The target is a bacterial 4-hydroxybenzoyl-CoA thioesterase protein. Its site is made mostly of helices and loops, with a nonpolar stretch near the C-terminus bordered by polar and charged side chains. The binder is a nanobody (VHH). All structures, and all gains or losses in binding, are computational predictions rather than measurements.

Target sequence: MSEPRPQPGRRADFLHFHAIPTRWMDNDVYGHVNNVVYYSWFDTAVNHYLVQQGALDIEHGEVIGLVIETQCNYFASVAFPDLIEVGVRVAHLGRSSVRYELGIFKAGEESAAARGHFVHVYVDRASRRPVALPEALRAALMPLTLLMPG

Starting nanobody: QVQLQESGGGLVQPGSSLRLSCAASGFTGSYEIMHWVRQAPGKGPEWVSSIMIEENITNYATSVKGRFSISRDNPSKTLYLQMNSLRPEDSAVYYCAAIDIDEDSDEDNPKYYRGQGTQVTVSS

A model of the two together, with the target as the first chain:
Amino acid sequence: MSEPRPQPGRRADFLHFHAIPTRWMDNDVYGHVNNVVYYSWFDTAVNHYLVQQGALDIEHGEVIGLVIETQCNYFASVAFPDLIEVGVRVAHLGRSSVRYELGIFKAGEESAAARGHFVHVYVDRASRRPVALPEALRAALMPLTLLMPG
Amino acid sequence: QVQLQESGGGLVQPGSSLRLSCAASGFTGSYEIMHWVRQAPGKGPEWVSSIMIEENITNYATSVKGRFSISRDNPSKTLYLQMNSLRPEDSAVYYCAAIDIDEDSDEDNPKYYRGQGTQVTVSS
């Protein structure tokens, strides 16, 4: 059976946003941001949040996140010099994995230009084997699971 | 029945301080984390701060870090948000929220609660 058509959703689906200016070089030859750049925005928004919360130490942390799955649907084009706001939500907190859901919004617009997700598996840096989410990481991610009623 | 009641909002000038309180009652289990969320008119909700109660781990949105402080008084079970150096962009209805995961509830469907909110208005 066919899956429901993906929908752009709204800003209210997210409680955390990270602003990213588009760059001159992001536009492709057709005058719009190349879709590969959208994945860089997802990574930036999630990891910037984790660093800001003290849940990720890039240089010395013993637990790192590896992307094992990513996907994006596109609803409207984006172009330099648009300002992008990336909405970040956590749809699922597993023992060693996290499913992030992301929305790409042009500043001032309520409907997403793109929606996507990626799944991190958190692993020991040295062994690369999955580990339970550290408590500091879990504490930083739990606010992003919040769904406000109504 | 779970009830959350916020208080302490008001009309203040930029640079002022306010302390919000959230009284919680009716929880039948333990709740792991409590939050402050705010919503300005015509905007979506924004997460502000959280505290993991047993671990006493606090987190803050970038927009308030360094100005706001979350705490909980364990004897009274009251959640607080100390808001310093208030700015006009902090104007919103502030809600406390909690997740109730008791031993008798379905852990696949935890219950999310929030109060009715308290208005904070920062203007000159």

Residues are numbered sequentially along each chain, without an antibody numbering scheme. At the start, the nanobody's CDR1 lies against target Met142, Pro143 and Leu146, while CDR2 meets target Glu135, Ala139 and Gln53. Framework residues Val37, Pro45 and Trp47 cover a patch that includes target Leu15 and Met148. Each mutant is built from the current lead and compared with it, beginning with this design.

Mutant 1 carries Ile33Tyr in CDR1, and the modelled interface improves. Both side chains rest against target Met142, but with tyrosine present, binder His35 also reaches that methionine. Binder Val37 and Asn59 gain contact with target Leu15 and Ala140, respectively, while the salt bridge from binder Glu32 to target Arg138 is lost. An aromatic ring offers a broad face to a flexible, sulfur-containing side chain, which may outweigh that loss. This mutant becomes the current lead.

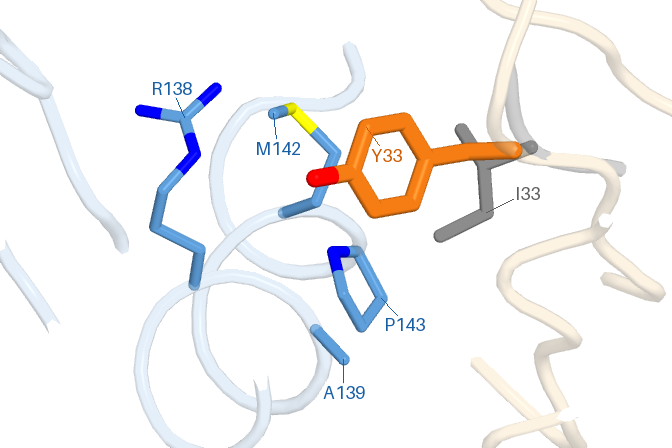
Ile33Tyr beside target Arg138, Ala139, Met142 and Pro143, with the old side chain in gray, the new one in orange and target residues in blue. Only one of the repeated predictions is pictured each time, with dashes for its possible hydrogen bonds; the text counts only contacts that most of the models share.

With Asp108Tyr in CDR3, mutant 2, the modelled interface deteriorates. The aspartate touches target His92, and the tyrosine extends this to Leu93. Elsewhere, binder Arg114 picks up target Pro149, and binder Val37 loses target Leu15. The extra packing may not pay for the disturbance at the framework, though the contacts do not settle the cause. The current lead keeps Asp108.

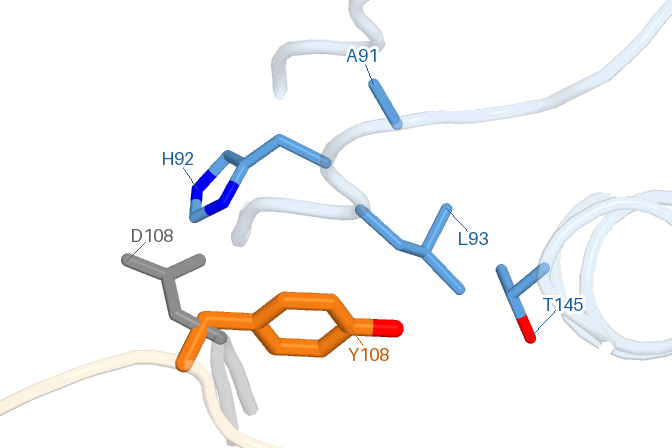
Asp108Tyr with target Ala91, His92, Leu93 and Thr145.

Mutant 3, Ile101Leu in CDR3, leaves the modelled interface essentially unchanged. Isoleucine only grazes target Met142, and leucine has no persistent partner. Exchanging similar nonpolar side chains at the margin of the site seems to matter little, and the substitution is not kept.

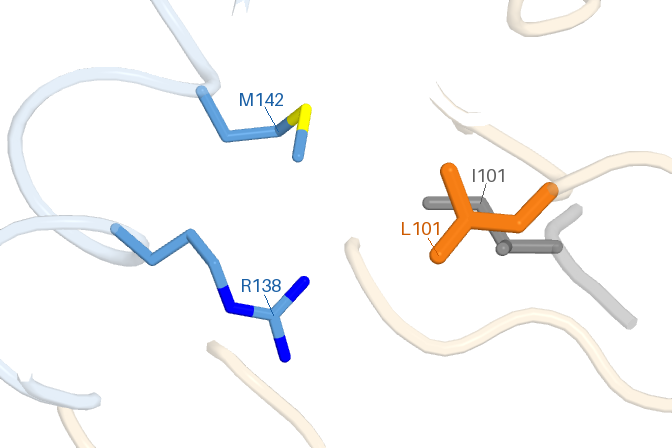
Ile101Leu near target Arg138 and Met142.

Mutant 4 introduces Tyr31Asp in CDR1, which improves the modelled interface. Neither residue makes a lasting contact with the target, and the only contact change is that binder Tyr95 leaves target Met148, so the contacts do not explain the gain. An effect on loop shape or overall charge is possible. Asp31 joins Tyr33 in the current lead.

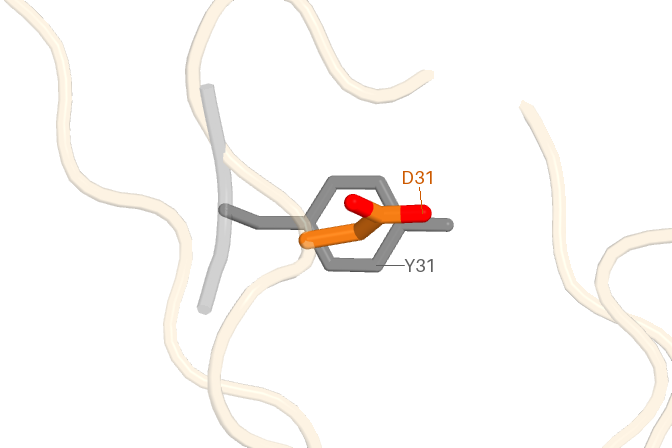
Tyr31Asp, with no target residue close enough to be drawn.

Mutant 5 combines Ile101Leu, Asp108Tyr and Tyr112Asn in CDR3. Together they improve the modelled interface. Position 101 stays clear of the target, while position 108 moves from target His92 to the loop at Gly94 and Arg95. Binder Tyr112 lies along target Thr145, Leu146 and Leu147 and hydrogen bonds to the Thr145 backbone; the smaller asparagine retains only Leu146. Binder Tyr95 regains target Met148, and binder Ala97 reaches target Leu146.

Taken singly on an earlier lead, Ile101Leu is neutral and Asp108Tyr unfavorable. Less bulk at 112 might let the loop settle differently, but Tyr112Asn is not tested alone, so the gain belongs to the combination. All three substitutions are carried forward.

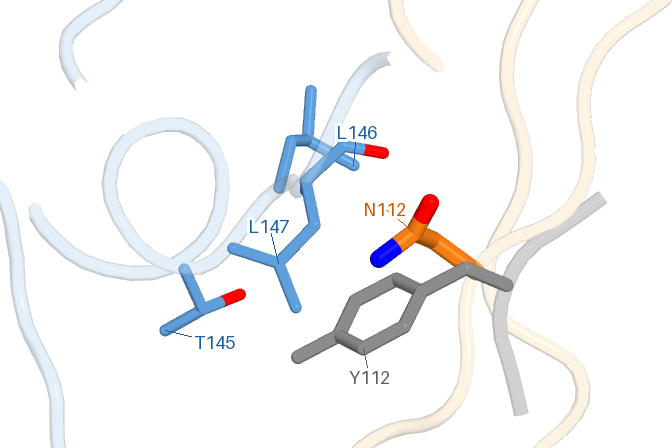
Tyr112Asn alongside target Thr145, Leu146 and Leu147.

In mutant 6, Glu55Asn in CDR2, the modelled interface deteriorates. The binder's glutamate touches target Glu135 despite their like charges. Asparagine replaces that apparent repulsion with a hydrogen bond, which would ordinarily look helpful, so local chemistry does not account for the result. The loss of contact between binder Arg114 and target Pro149 may contribute. Glu55 stays.

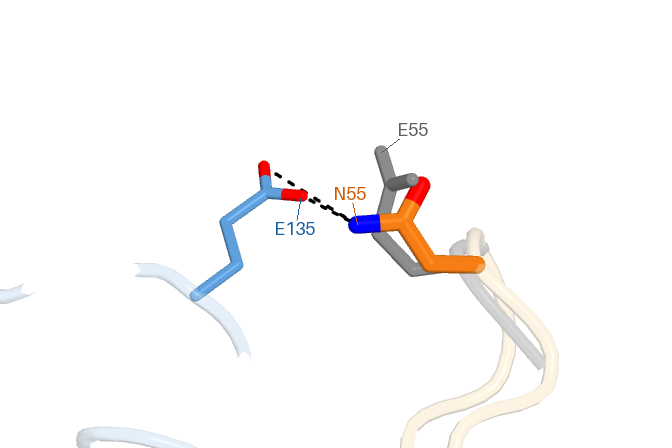
Glu55Asn next to target Glu135.

Mutant 7 applies Tyr33Ile, restoring the starting CDR1 residue, and the modelled interface deteriorates sharply. Where tyrosine sits against target Met142, isoleucine merely brushes target Thr145, and the nanobody shifts on the site. Binder His35 loses target Met142 and Pro143, and binder Val37 loses target Leu15. New contacts from binder Val37 and Trp47 to target Leu146, and from binder Ser50 to target Met142, do not make up for it. In agreement with mutant 1, the ring appears to help seat the surrounding residues. Tyr33 is retained.

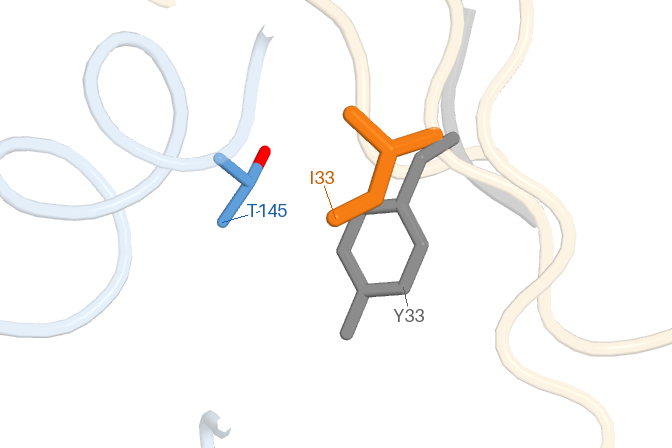
Tyr33Ile near target Thr145, with the previous binder superimposed on the new pose.

Asn59Met in CDR2, mutant 8, brings a large deterioration in the modelled interface. Asparagine hydrogen bonds to target Gln53 and touches target Ala140. With methionine, the nanobody cannot be placed reliably, so its contacts are unknown. A longer side chain without the amide's hydrogen-bonding groups plausibly fits this polar spot poorly. The current lead keeps Asn59.

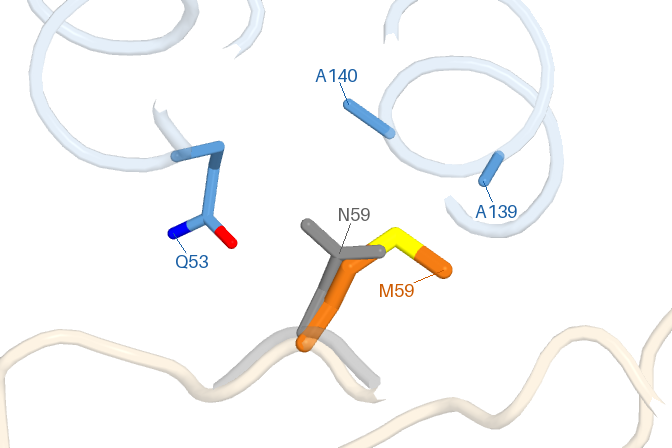
Asn59Met with target Gln53, Ala139 and Ala140, the mutant overlaid on the earlier design's pose.

Mutant 9 makes the CDR3 substitutions Asp100Leu, Glu107Asp and Tyr108Asp, and the modelled interface deteriorates. Position 100 has no stable target contact in either form. Binder Glu107 forms a salt bridge with target Arg138 and lies against both it and Met142; aspartate, equally charged but one carbon shorter, reaches neither. Position 108 gives up target Gly94 and Arg95, while binder Ser50 and Ala97 lose target Pro143 and Leu146, respectively. Reduced reach at 107 and 108 is a reasonable explanation, although the individual effects cannot be separated. None is kept.

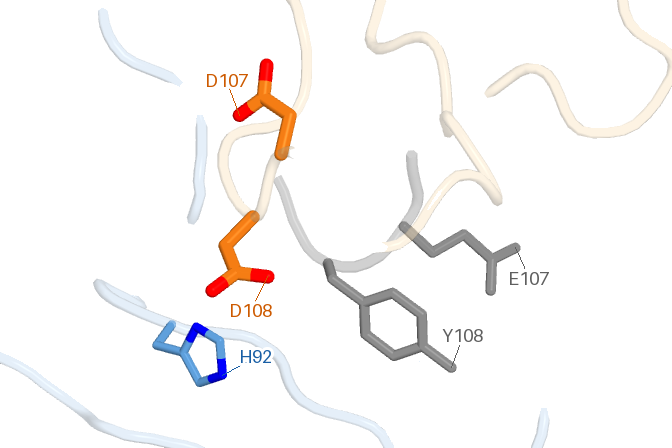
Tyr108Asp and Glu107Asp with target His92, the previous binder superimposed on the new pose.

For mutant 10, Met52Ser in CDR2, the modelled interface deteriorates markedly. Methionine covers target Ala139, whereas serine has no consistent contact. Binder Tyr33 now touches that alanine and binder Leu101 meets target Met142, but binder Val37 and Ser50 come away from target Leu15 and Pro143. Alanine projects little from a helix, so covering it from here probably takes a long nonpolar side chain. Met52 remains.

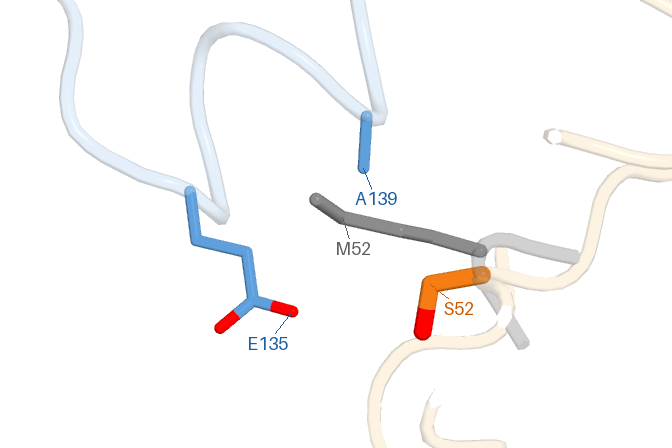
Met52Ser facing target Glu135 and Ala139.

Mutant 11 has Ile99Thr in CDR3, and here the modelled interface improves. Threonine preserves the contact that isoleucine makes with target Met142. The differences lie elsewhere: binder Leu101 joins in against Met142, binder Glu107 hydrogen bonds to target His92, and binder Asn59 adds a hydrogen bond to the backbone of target Gln53. Threonine is beta-branched like isoleucine but smaller, which may let its neighbors draw closer. This mutant is now the current lead.

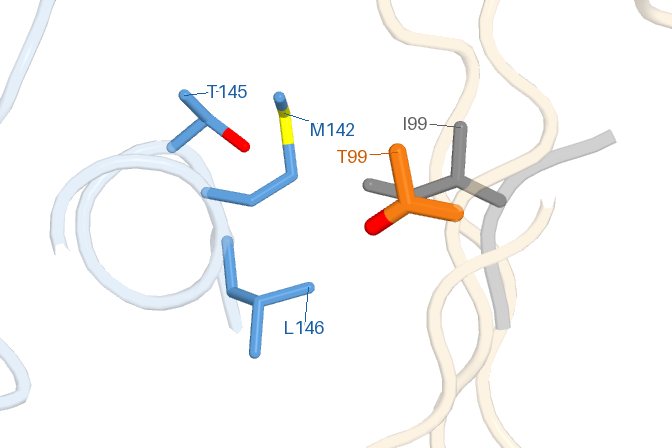
Ile99Thr among target Met142, Thr145 and Leu146.

Mutant 12 places Ile57Asp in CDR2. The modelled interface deteriorates. Isoleucine leans on target Glu135 and Ala139, aspartate holds neither, and binder Ser50 also loses target Pro143. The substitution removes nonpolar surface and adds negative charge near target Glu135 and binder Glu55, and either effect could be costly. Ile57 is kept.

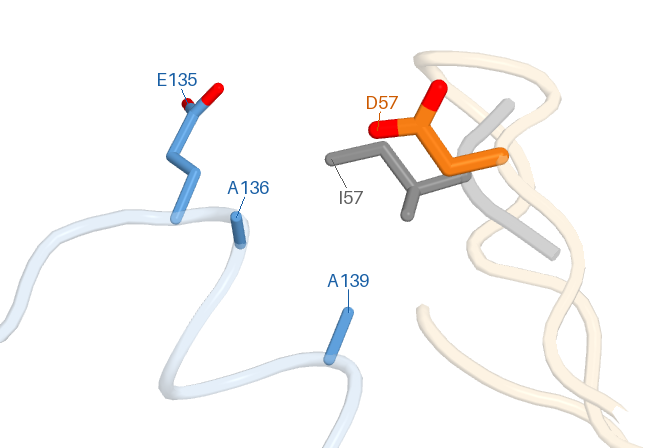
Ile57Asp beside target Glu135, Ala136 and Ala139.

The CDR3 charge reversal Asp106Lys, mutant 13, makes no appreciable difference to the modelled interface. Both residues form a main-chain hydrogen bond with the backbone of target Arg95. That bond does not use the side chain, which probably explains why either charge is tolerated. The current lead retains Asp106.

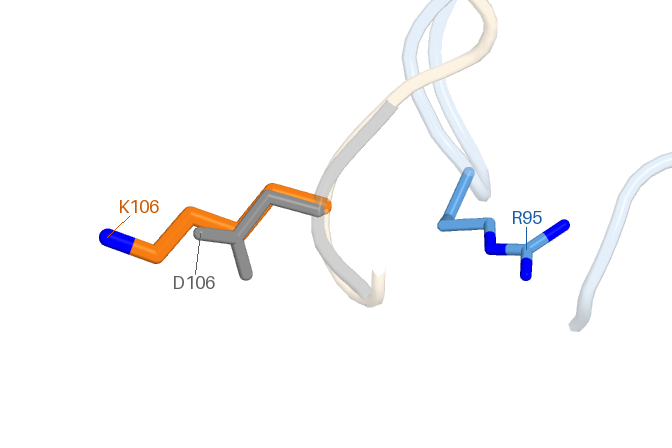
Asp106Lys next to target Arg95.

With Tyr33His in CDR1, mutant 14, the modelled interface deteriorates. Histidine still contacts target Met142. Binder Thr62 gains target Gln52, and binder Tyr108 trades packing against target Leu133 for a hydrogen bond to target Arg138. Meanwhile, binder Met52 loses target Glu135, and binder Asn59 loses its bond to the backbone of target Gln53. The smaller, more polar ring seems to fill tyrosine's role only in part, and Tyr33 stays.

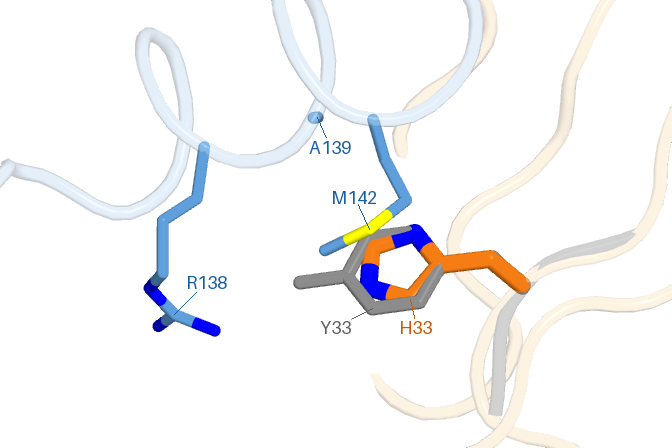
Tyr33His with target Arg138, Ala139 and Met142.

Mutant 15 carries Asn112His in CDR3, and the modelled interface holds about level. In the current lead, asparagine hydrogen bonds to the backbone and side chain of target Thr145 and touches target Leu146. Histidine preserves these interactions and adds packing against Thr145. That may be offset by losses between binder His35 and target Pro143, binder Met52 and target Glu135, and binder Asn59 and the backbone of target Gln53. Asn112 is retained.

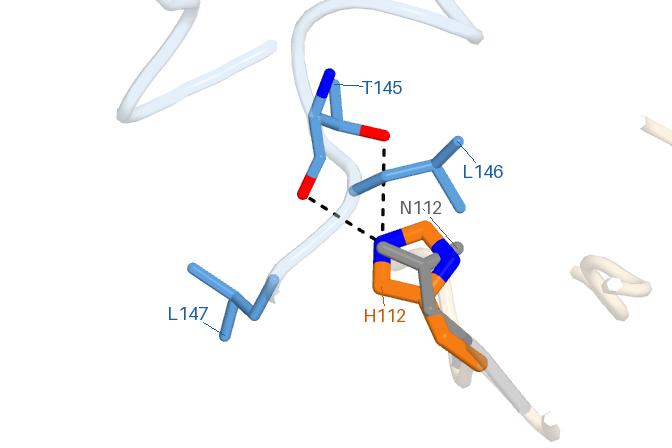
Asn112His alongside target Thr145, Leu146 and Leu147.

The best design overall is mutant 11, which carries Tyr31Asp, Ile33Tyr, Ile99Thr, Ile101Leu, Asp108Tyr and Tyr112Asn. Its modelled interface is greatly improved over the start and is predicted with confidence.

Final nanobody: QVQLQESGGGLVQPGSSLRLSCAASGFTGSDEYMHWVRQAPGKGPEWVSSIMIEENITNYATSVKGRFSISRDNPSKTLYLQMNSLRPEDSAVYYCAATDLDEDSDEYNPKNYRGQGTQVTVSS

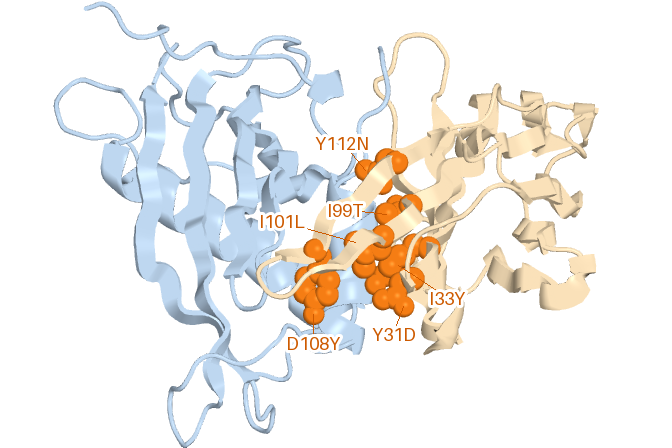
The final complex, with the target in pale blue, the nanobody in pale orange and side chains that differ from the start as orange spheres.

For this target, the predictions favor a binder that closely covers Met142, Pro143 and Leu146. Tyrosine suits binder position 33 better than isoleucine or histidine, with His35 beside it, and threonine is preferred to isoleucine at 99. Framework Val37, Pro45 and Trp47 extend the nonpolar cover to target Leu15 and Met148, though none is varied here. In CDR2, the predictions favor substantial nonpolar side chains at 52 and 57 over target Ala139, the Asn59 amide facing target Gln53, and glutamate over asparagine at 55.

In CDR3, the favored arrangement has Glu107 and Tyr108 reaching the target segment from His92 to Arg95, together with a hydrogen-bonding asparagine or histidine at 112 against target Thr145. Support for Tyr108 comes only from combinations, while position 106 binds through its backbone in the model and accepts either charge. The changes predicted to be most damaging, and so the ones to avoid first, are replacing the ring at binder position 33 with isoleucine, shortening Met52 to serine, and exchanging the Asn59 amide for methionine.